# Minibinder side chains against a Spirosoma DUF4468 protein

The target is a DUF4468 domain-containing protein from Spirosoma.

Target sequence: MLRICIASLLLGLGLVTAKTTQAQTLTENTAWLKEQLNELVDNSEAKPVFDFNDCLMTMNVDTKEEGIRVKMDMNWPLKEIRKVSYKAASNGNYTLVLDVPANQVKGKVKVGIFSKTLREKGDGGHTSFDLNTRDEKRIQAIQQRFETSIRQCQRGS

Starting binder: MSIKELIEEIKKELQELLDELLEMMFSPNGGEFSPKIRRLAKAFKEKIEILEELEEEEEEEEQ

Predicted structure:
């Protein structure tokens, strides 16, 4: 009788713990990353806006500087990101680094009527994001969510 | 150097400024992004003004 009651309590505790650690979906992970990136890239006038469309991370700039409209678009396929890392910058903030081949990144810039599309062919390259945070635990969480999202996209291919 | 050659040189310089903007997108930095875009936009505006002057001169030459 007593041994059965102890075993039941231990199983009950295990079930409660399991419910509190449920894995996040791709949509939940990328929504969280979108909020973090947009909060931490602090730039009042030419602020880049990050978004995720399924397995495609996007960045858009639409600003007017010196009377000229500047529009910039960049797309990163998550499944092509080989590594996510971070480093401390000299100002004490953290830089997030994505190792992604340059030929997998699509970019466009438009200034007034002039435009140019990224046509680079290369197997090397990094994308860096200087994030306005000194909290290493926060940048580690961002790194982990990126890694999880990348794996989720690679399994869906 | 002819007016037409000067126009082509300015167009080439404008393309180089677009390349600088594209390269900046590989390192979107929250603290320094706006000042760099502003610097490049100012350079772009200055070269557009030169281009417009050269195109006006070319039109006068054709008359």
């Amino acid at each position: 009788m007593l041994r059965i009651c102890i075993a039941s309590l231990l199983l009950g505790l295990g079930l409660v713990t399991a419910k509190t650690t449920q894995a996040q979906t791709l949509t939940e992970n990328t929504a969280w990353l979108k909020e973090q990136l947009n909060e931490l890239v602090d730039n009042s006038e030419a602020k880049p806006v990050f978004d995720f469309n399924d397995c495609l991370m996007t960045m858009n700039v639409d600003t007017k500087e010196e009377g000229i409209r500047v529009k910039m678009d960049m797309n990163w396929p998550l499944k092509e990101i080989r590594k996510v890392s971070y480093k401390a910058a000299s100002n004490g903030n953290y830089t997030l680094v994505l190792d992604v081949p340059a030929n997998q990144v699509k970019g466009k810039v438009k200034v007034g009527i002039f435009s140019k599309t990224l046509r680079e062919k290369g197997d090397g390259g990094h994308t860096s994001f200087d994030l306005n945070t000194r909290d290493e635990k926060r940048i580690q969480a961002i790194q982990q969510r990126f890694e999880t999202s990348i794996r989720q996209c690679q399994r869906g291919s | 150097m002819s007016i037409k050659e000067l126009i082509e040189e300015i167009k080439k310089e404008l393309q180089e400024l677009l390349d600088e903007l594209l390269e900046m997108m590989f390192s979107p930095n929250g603290g320094e992004f706006s000042p760099k875009i502003r610097r490049l936009a100012k350079a772009f505006k200055e070269k557009i003004e030169i281009l417009e002057e050269l195109e006006e001169e070319e039109e006068e030459e054709e008359q």

All structures and binding outcomes here were predicted by computer, and none was measured.

## Helix 1 near target Lys116

The first step swapped binder Asp19 to Gln; the aspartate had formed a salt bridge with target Lys116. Predicted binding was essentially unchanged, and the starting design remained the current lead. Glutamine still lay against the lysine, suggesting that the charge pair contributed little.

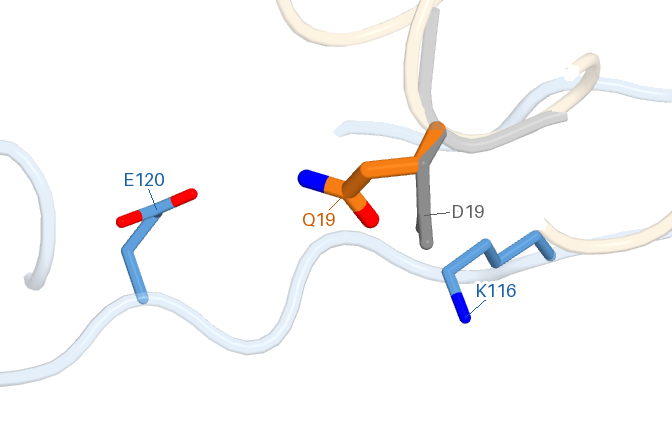
Asp19 to Gln beside target Lys116 and Glu120, with the old side chain gray, the new one orange and target residues blue. Each close-up shows one of several predicted models, with close polar atoms joined by dashes; the description keeps to bonds found in a majority of the models.

Step 2 combined binder Leu22 to His with Lys42 to Met. The leucine had rested on target Gly107, Lys108, Val109, Lys116 and Leu118, and the lysine on target Glu66. The variant was predicted to bind far worse and was dropped. Methionine kept its contact, but histidine reached only target Leu118 and Lys121. A polar ring probably suited this largely nonpolar site poorly, although either swap could have contributed.

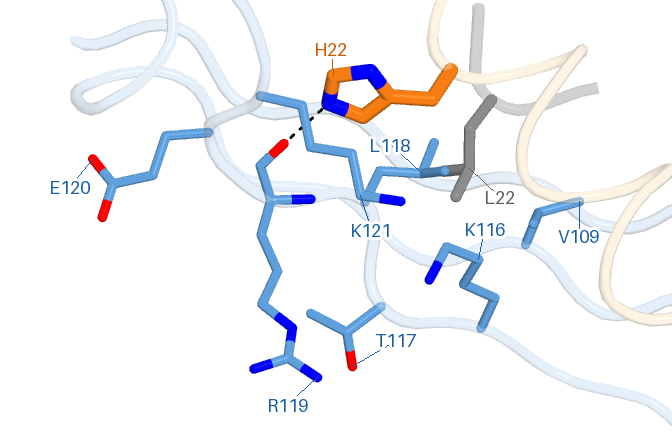
Leu22 to His, with target Val109, Lys116, Leu118 and Lys121.

## The short strand and helix 2

Step 3 changed binder Ser27 to His and Ile48 to Leu. Serine had only grazed target Ser128, while isoleucine lay on target Phe114. This design ranked better and became the current lead, carrying both swaps forward. Histidine hydrogen-bonded to Ser128 and leucine stayed on Phe114. Either the new bond or a better-fitting leucine might have helped.

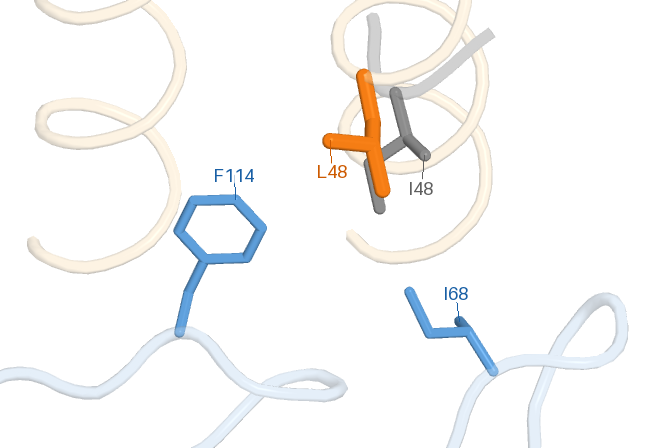
Ile48 to Leu near target Ile68 and Phe114.

In step 4, binder His27 to Pro accompanied Arg38 to Lys. Histidine had bonded to target Ser128, and arginine had formed salt bridges with target Glu45 and Glu65. Predicted binding was much weaker, so neither swap was kept. Lysine merely touched Glu65, proline hardly met Ser128, and the binder lost its backbone hydrogen bonds to target Ser128 and Asp130. Proline, with its constrained backbone and missing amide hydrogen, plausibly disrupted the strand pairing.

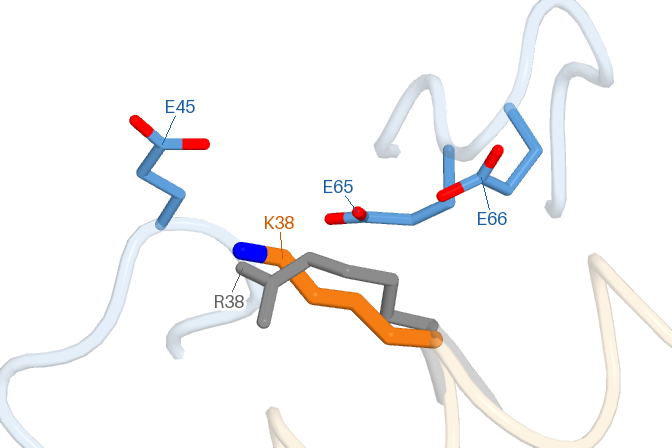
Arg38 to Lys among target Glu45, Glu65 and Glu66.

Step 5 swapped binder Arg38 to Glu and Phe44 to Tyr. Arginine had faced the target's glutamates, and phenylalanine had covered target Ile68, Val111 and Phe114. The result ranked worse and was set aside. The new glutamate sat near target Glu65 and Glu66, and tyrosine lost Ile68. Charge repulsion, poorer packing or both could explain the decline.

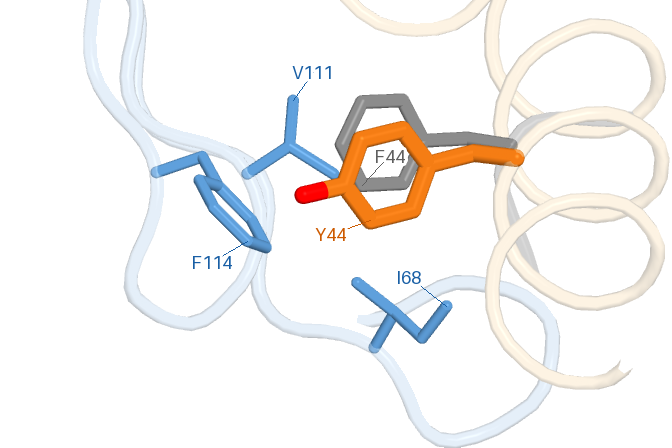
Phe44 to Tyr beside target Ile68, Val111 and Phe114.

## Side chains along both helices

Binder Leu18 to Phe was the only swap in step 6, at a position touching target Val109, Val111 and Lys116. The variant was expected to be a much weaker binder and was discarded. The ring added contacts with target Phe114 and Ser115, while binder Asp19 and Arg38 lost target Lys116 and Glu45, respectively. The extra bulk may have unsettled the fit, though the contacts did not account for so large a drop.

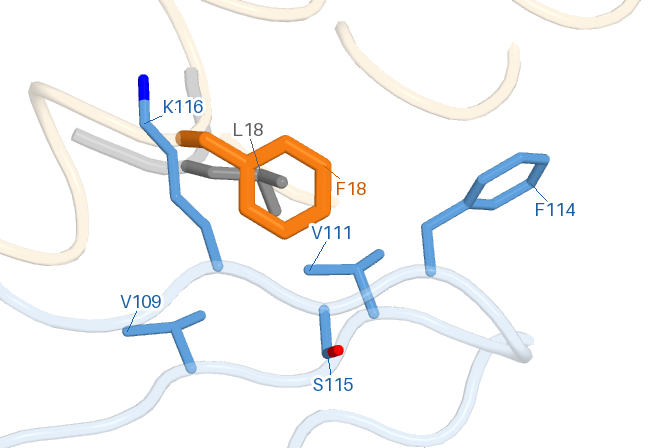
Leu18 to Phe, with target Val109, Val111, Phe114, Ser115 and Lys116.

Step 7 introduced binder Gln15 to Tyr and Arg38 to Tyr, replacing a hydrogen bond to target Lys116 and the arginine's salt bridges. It ranked about level with the current lead, which was retained. Tyr15 met target Phe114, and Tyr38 hydrogen-bonded to target Glu66. The salt bridges therefore appeared replaceable, at least in this combination.

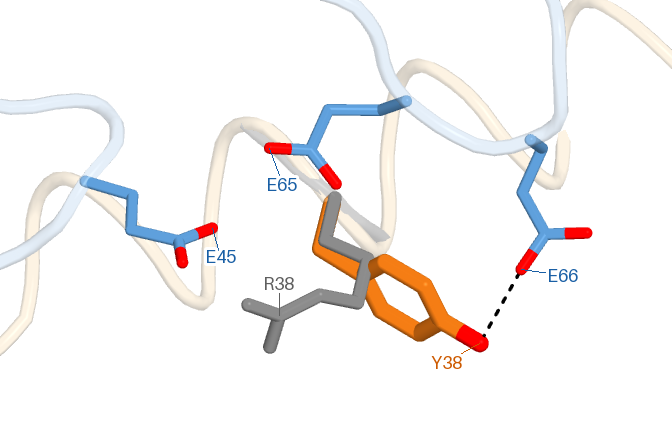
Arg38 to Tyr near target Glu45, Glu65 and Glu66.

Step 8 changed binder Phe33 to His, where the phenyl ring had sat against target Pro48 and Val61. By the model, this variant was less likely to bind, and it was dropped. Histidine found no stable contact, probably because it was too small and polar for that hydrophobic patch.

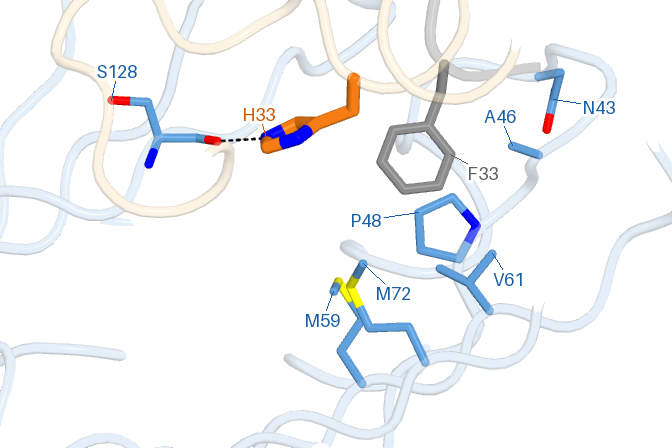
Phe33 to His near target Pro48, Met59, Val61 and Met72.

In step 9, binder Leu21 to Phe was paired with Leu22 to Gln. Leu21 had touched target Met72 and Val109, and Leu22 the site between target Gly107 and Leu118. Predicted binding was weaker, and the current lead stayed. Phenylalanine additionally reached target Val70 and Val111, but glutamine kept only Leu118. As in step 2, a polar residue at 22 had shed most of leucine's packing, a likely cause, though crowding by phenylalanine remained possible.

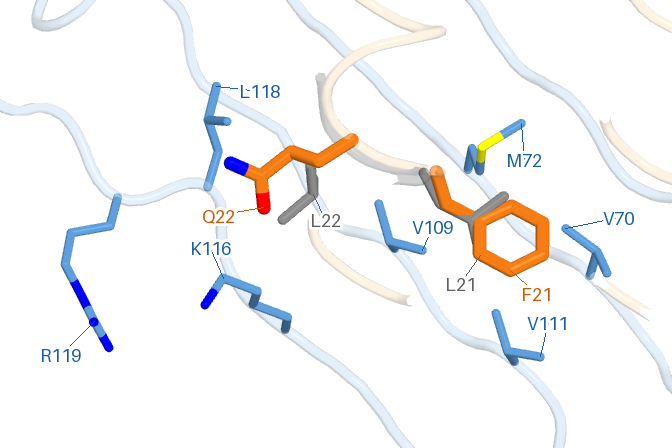
Leu21 to Phe and Leu22 to Gln, with target Val70, Met72, Val109, Val111 and Leu118.

Step 10 tried binder Leu21 to Met, again at the contact with target Met72 and Val109, with Arg38 to Lys facing the glutamates. The predicted strength scarcely changed, and neither swap was adopted. Methionine settled on target Val109 and Val111, apparently an adequate hydrophobic substitute, while lysine only brushed the glutamates. This tolerance of Lys38 pointed to proline as the main problem in step 4.

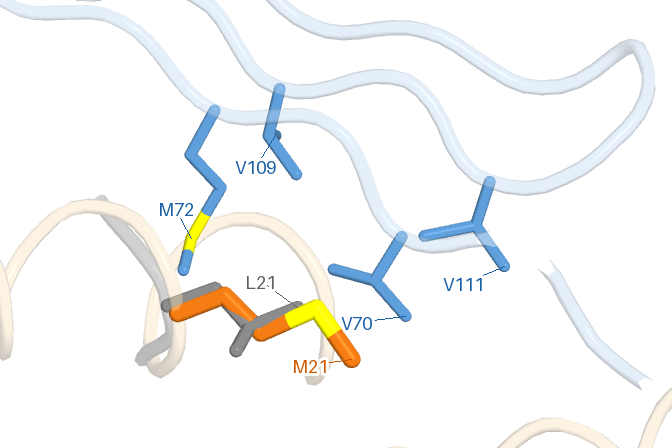
Leu21 to Met among target Val70, Met72, Val109 and Val111.

Step 11 made the binder swaps Phe44 to Ile and Leu48 to Met. Both old residues had touched target Phe114, and Phe44 also target Ile68 and Val111. The design ranked much the same and was not carried forward. Isoleucine retained only Val111, but methionine spanned Ile68 and Phe114, perhaps covering the vacated surface.

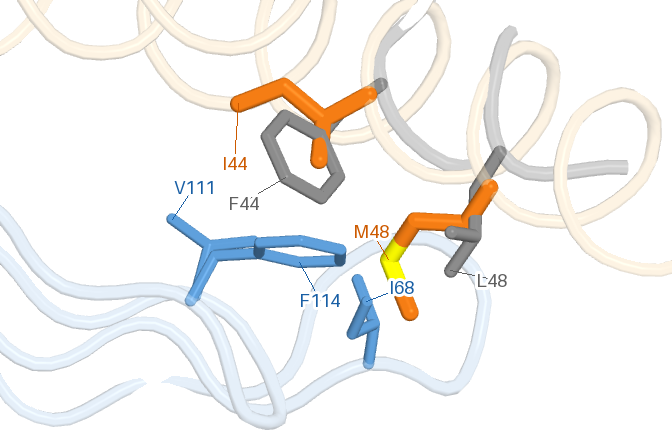
Phe44 to Ile and Leu48 to Met, with target Ile68, Val111 and Phe114.

Step 12 combined binder Met25 to Ile with Lys42 to Tyr. Methionine had lain across target Met59, Met72, Asp73 and Met74, and lysine against target Glu66. The pair was predicted to bind far worse and was discarded. Tyrosine kept Glu66, but isoleucine lost Asp73, and binder Phe26 and His27 lost their hydrogen bonds to target Ser128. A branched side chain at 25 may have displaced the adjoining strand. However, both variants lacking Lys42 had fared badly, so that residue could also matter.

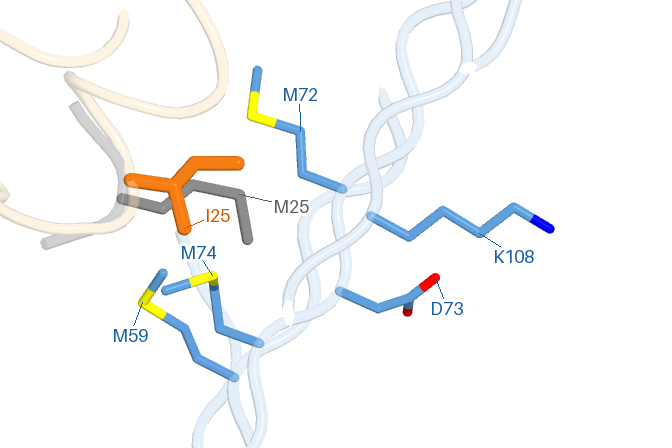
Met25 to Ile beside target Met59, Met72, Asp73 and Met74.

## The strand and its neighbours

Step 13 swapped binder Pro28 to Glu and Lys45 to Glu. Proline had nestled against target Phe50, Met59 and Phe129, with a backbone bond to target Asp130; lysine had bonded to the backbone of target Glu66. The variant ranked worse and was dropped. Binder Glu28 only skimmed target Ser128, the strand's bonds to that serine disappeared, and binder Glu45 rested on target Ile68. A charge probably fitted poorly in proline's hydrophobic site, though the lysine's loss may have added to the cost.

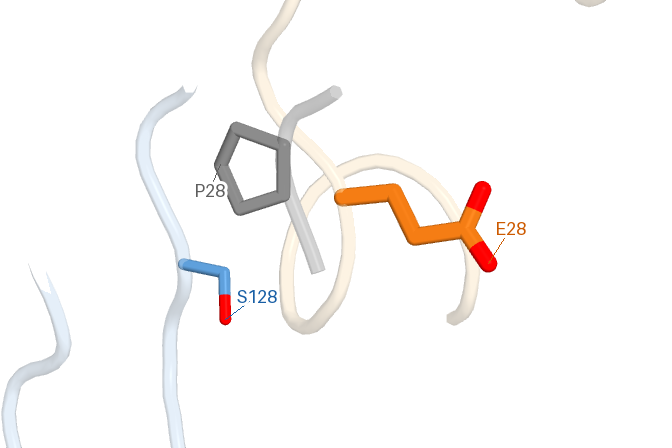
Pro28 to Glu near target Ser128, with the old binder laid onto the new pose.

Step 14 changed binder His27 to Gln, at the hydrogen bond to target Ser128. Predicted binding held about steady, and histidine was kept. Glutamine made little contact with the serine, so that bond seemed dispensable and was an uncertain explanation for the gain in step 3.

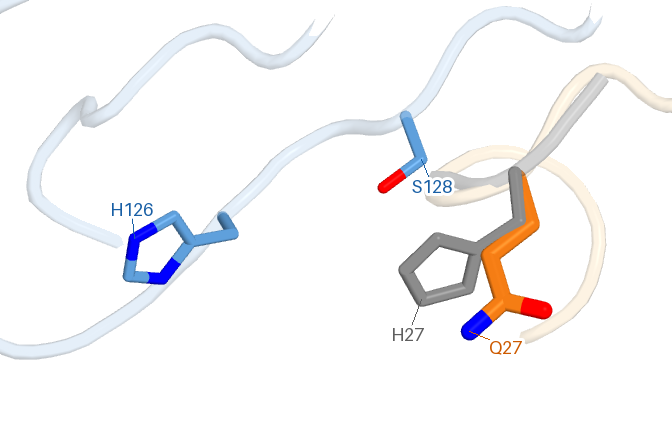
His27 to Gln beside target His126 and Ser128.

Step 15 returned to the contact with target Pro48 and Val61, swapping binder Phe33 to Val. This was expected to be a weaker binder and was not kept. Valine made only glancing contacts, and the backbone bond from binder Pro28 to target Asp130 vanished. Together with step 8, this suggested that the position needed size as well as hydrophobicity.

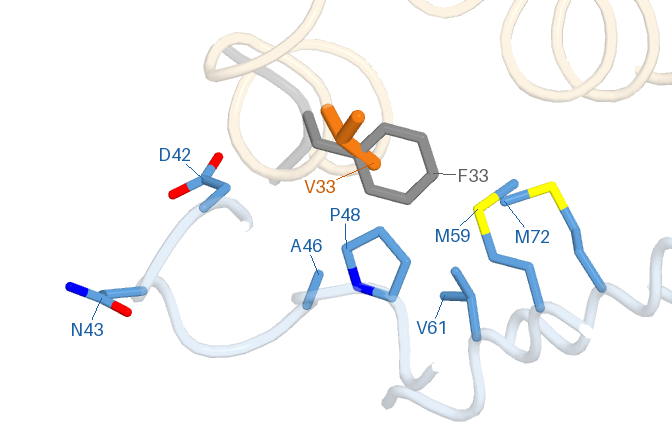
Phe33 to Val near target Asp42, Ala46, Pro48 and Val61.

In step 16, binder Pro28 to Val replaced the ring that touched target Phe50, Met59 and Phe129. Predicted binding was stronger, and this design became the current lead. Valine retained Met59 and Phe129, and its backbone bonded to both target Ser128 and Asp130; binder Gly30 also bonded to Asp130. Valine favors strands and supplies the amide hydrogen that proline lacks, so it probably improved pairing while remaining nonpolar, unlike glutamate.

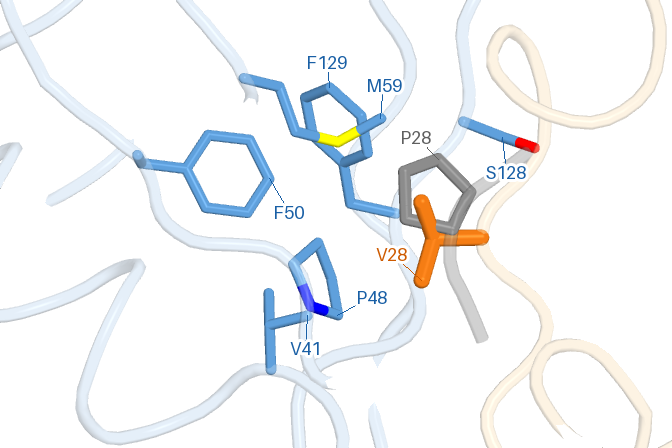
Pro28 to Val, with target Phe50, Met59, Ser128 and Phe129.

## Around target Val109 and Val111

Step 17 swapped binder Phe44 to Met, where the ring had covered target Ile68, Val111 and Phe114. It ranked worse, and the current lead stood. Methionine touched only Val111, like the isoleucine in step 11, but here there was no Met48 to offer possible compensation.

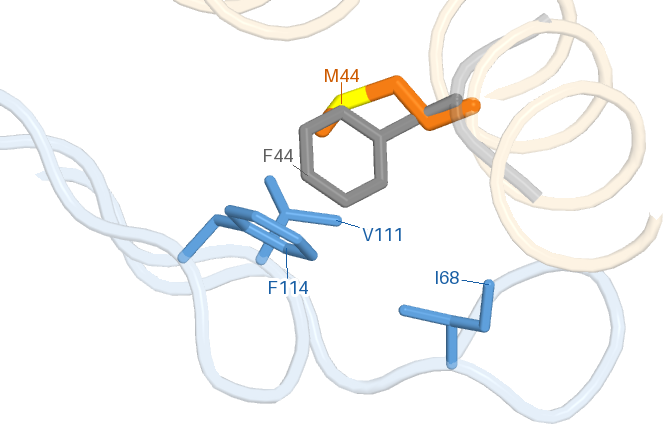
Phe44 to Met beside target Ile68, Val111 and Phe114.

Step 18 paired binder Leu21 to Arg with Asn29 to Val. Leucine had lain on target Met72 and Val109, while asparagine had scarcely reached target Asp130. The model made this variant far less likely to bind, and it was discarded. Arginine held no lasting contact, and binder Leu18 and Leu22 lost some packing. Val29 took up the contacts previously made by Val28, suggesting that the strand had slipped by one residue. Either this shift or a charge at a hydrophobic site could have been responsible.

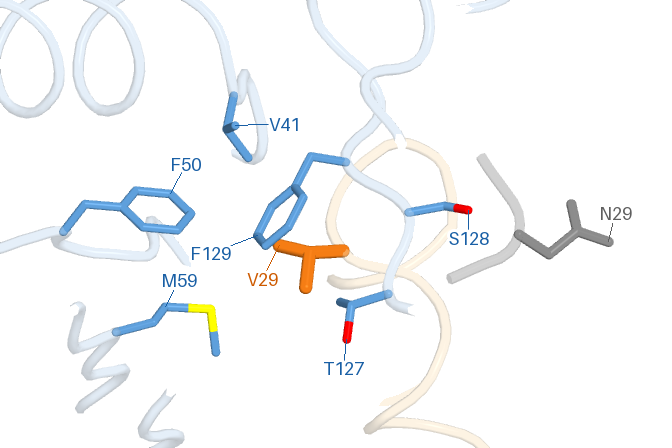
Asn29 to Val near target Met59, Ser128 and Phe129, with the old binder laid onto the new pose.

## What the target wants from a binder

The best design came from step 16 and carried Ser27 to His, Pro28 to Val and Ile48 to Leu. It was predicted to bind far better than the start, with a confidently modelled interface.

Final binder: MSIKELIEEIKKELQELLDELLEMMFHVNGGEFSPKIRRLAKAFKEKLEILEELEEEEEEEEQ

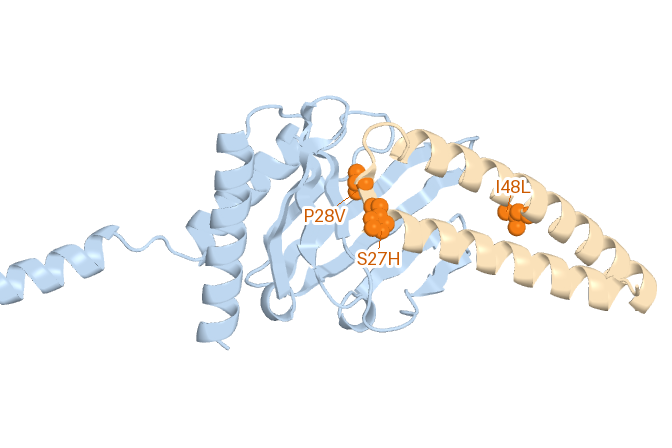
The final complex, with the target pale blue, the binder pale orange and side chains differing from the start as orange spheres.

The predictions favor a hydrophobic face joined to a short strand that pairs with target Ser128 and Asp130. In that strand, they favor valine at binder position 28, against target Met59 and Phe129, and accept histidine or glutamine at 27. Along helix 1, they favor leucine at 18 and 22 and leucine or methionine at 21, around target Val109. Met25 and Phe26 appear worth keeping against target Met74, although Phe26 was never varied.

On helix 2, the predictions favor phenylalanine at 33, over target Pro48 and Val61, and nonpolar residues at 44 and 48 that together cover target Ile68, Val111 and Phe114. The salt bridges from binder positions 19 and 38 appear optional.

The clearest swaps to avoid are phenylalanine at binder position 18, histidine or valine at 33, and methionine alone at 44. Paired swaps argue less firmly against proline at 27, arginine at 21, polar residues at 22, isoleucine at 25, valine at 29, glutamate at 28, 38 or 45, and replacing Lys42.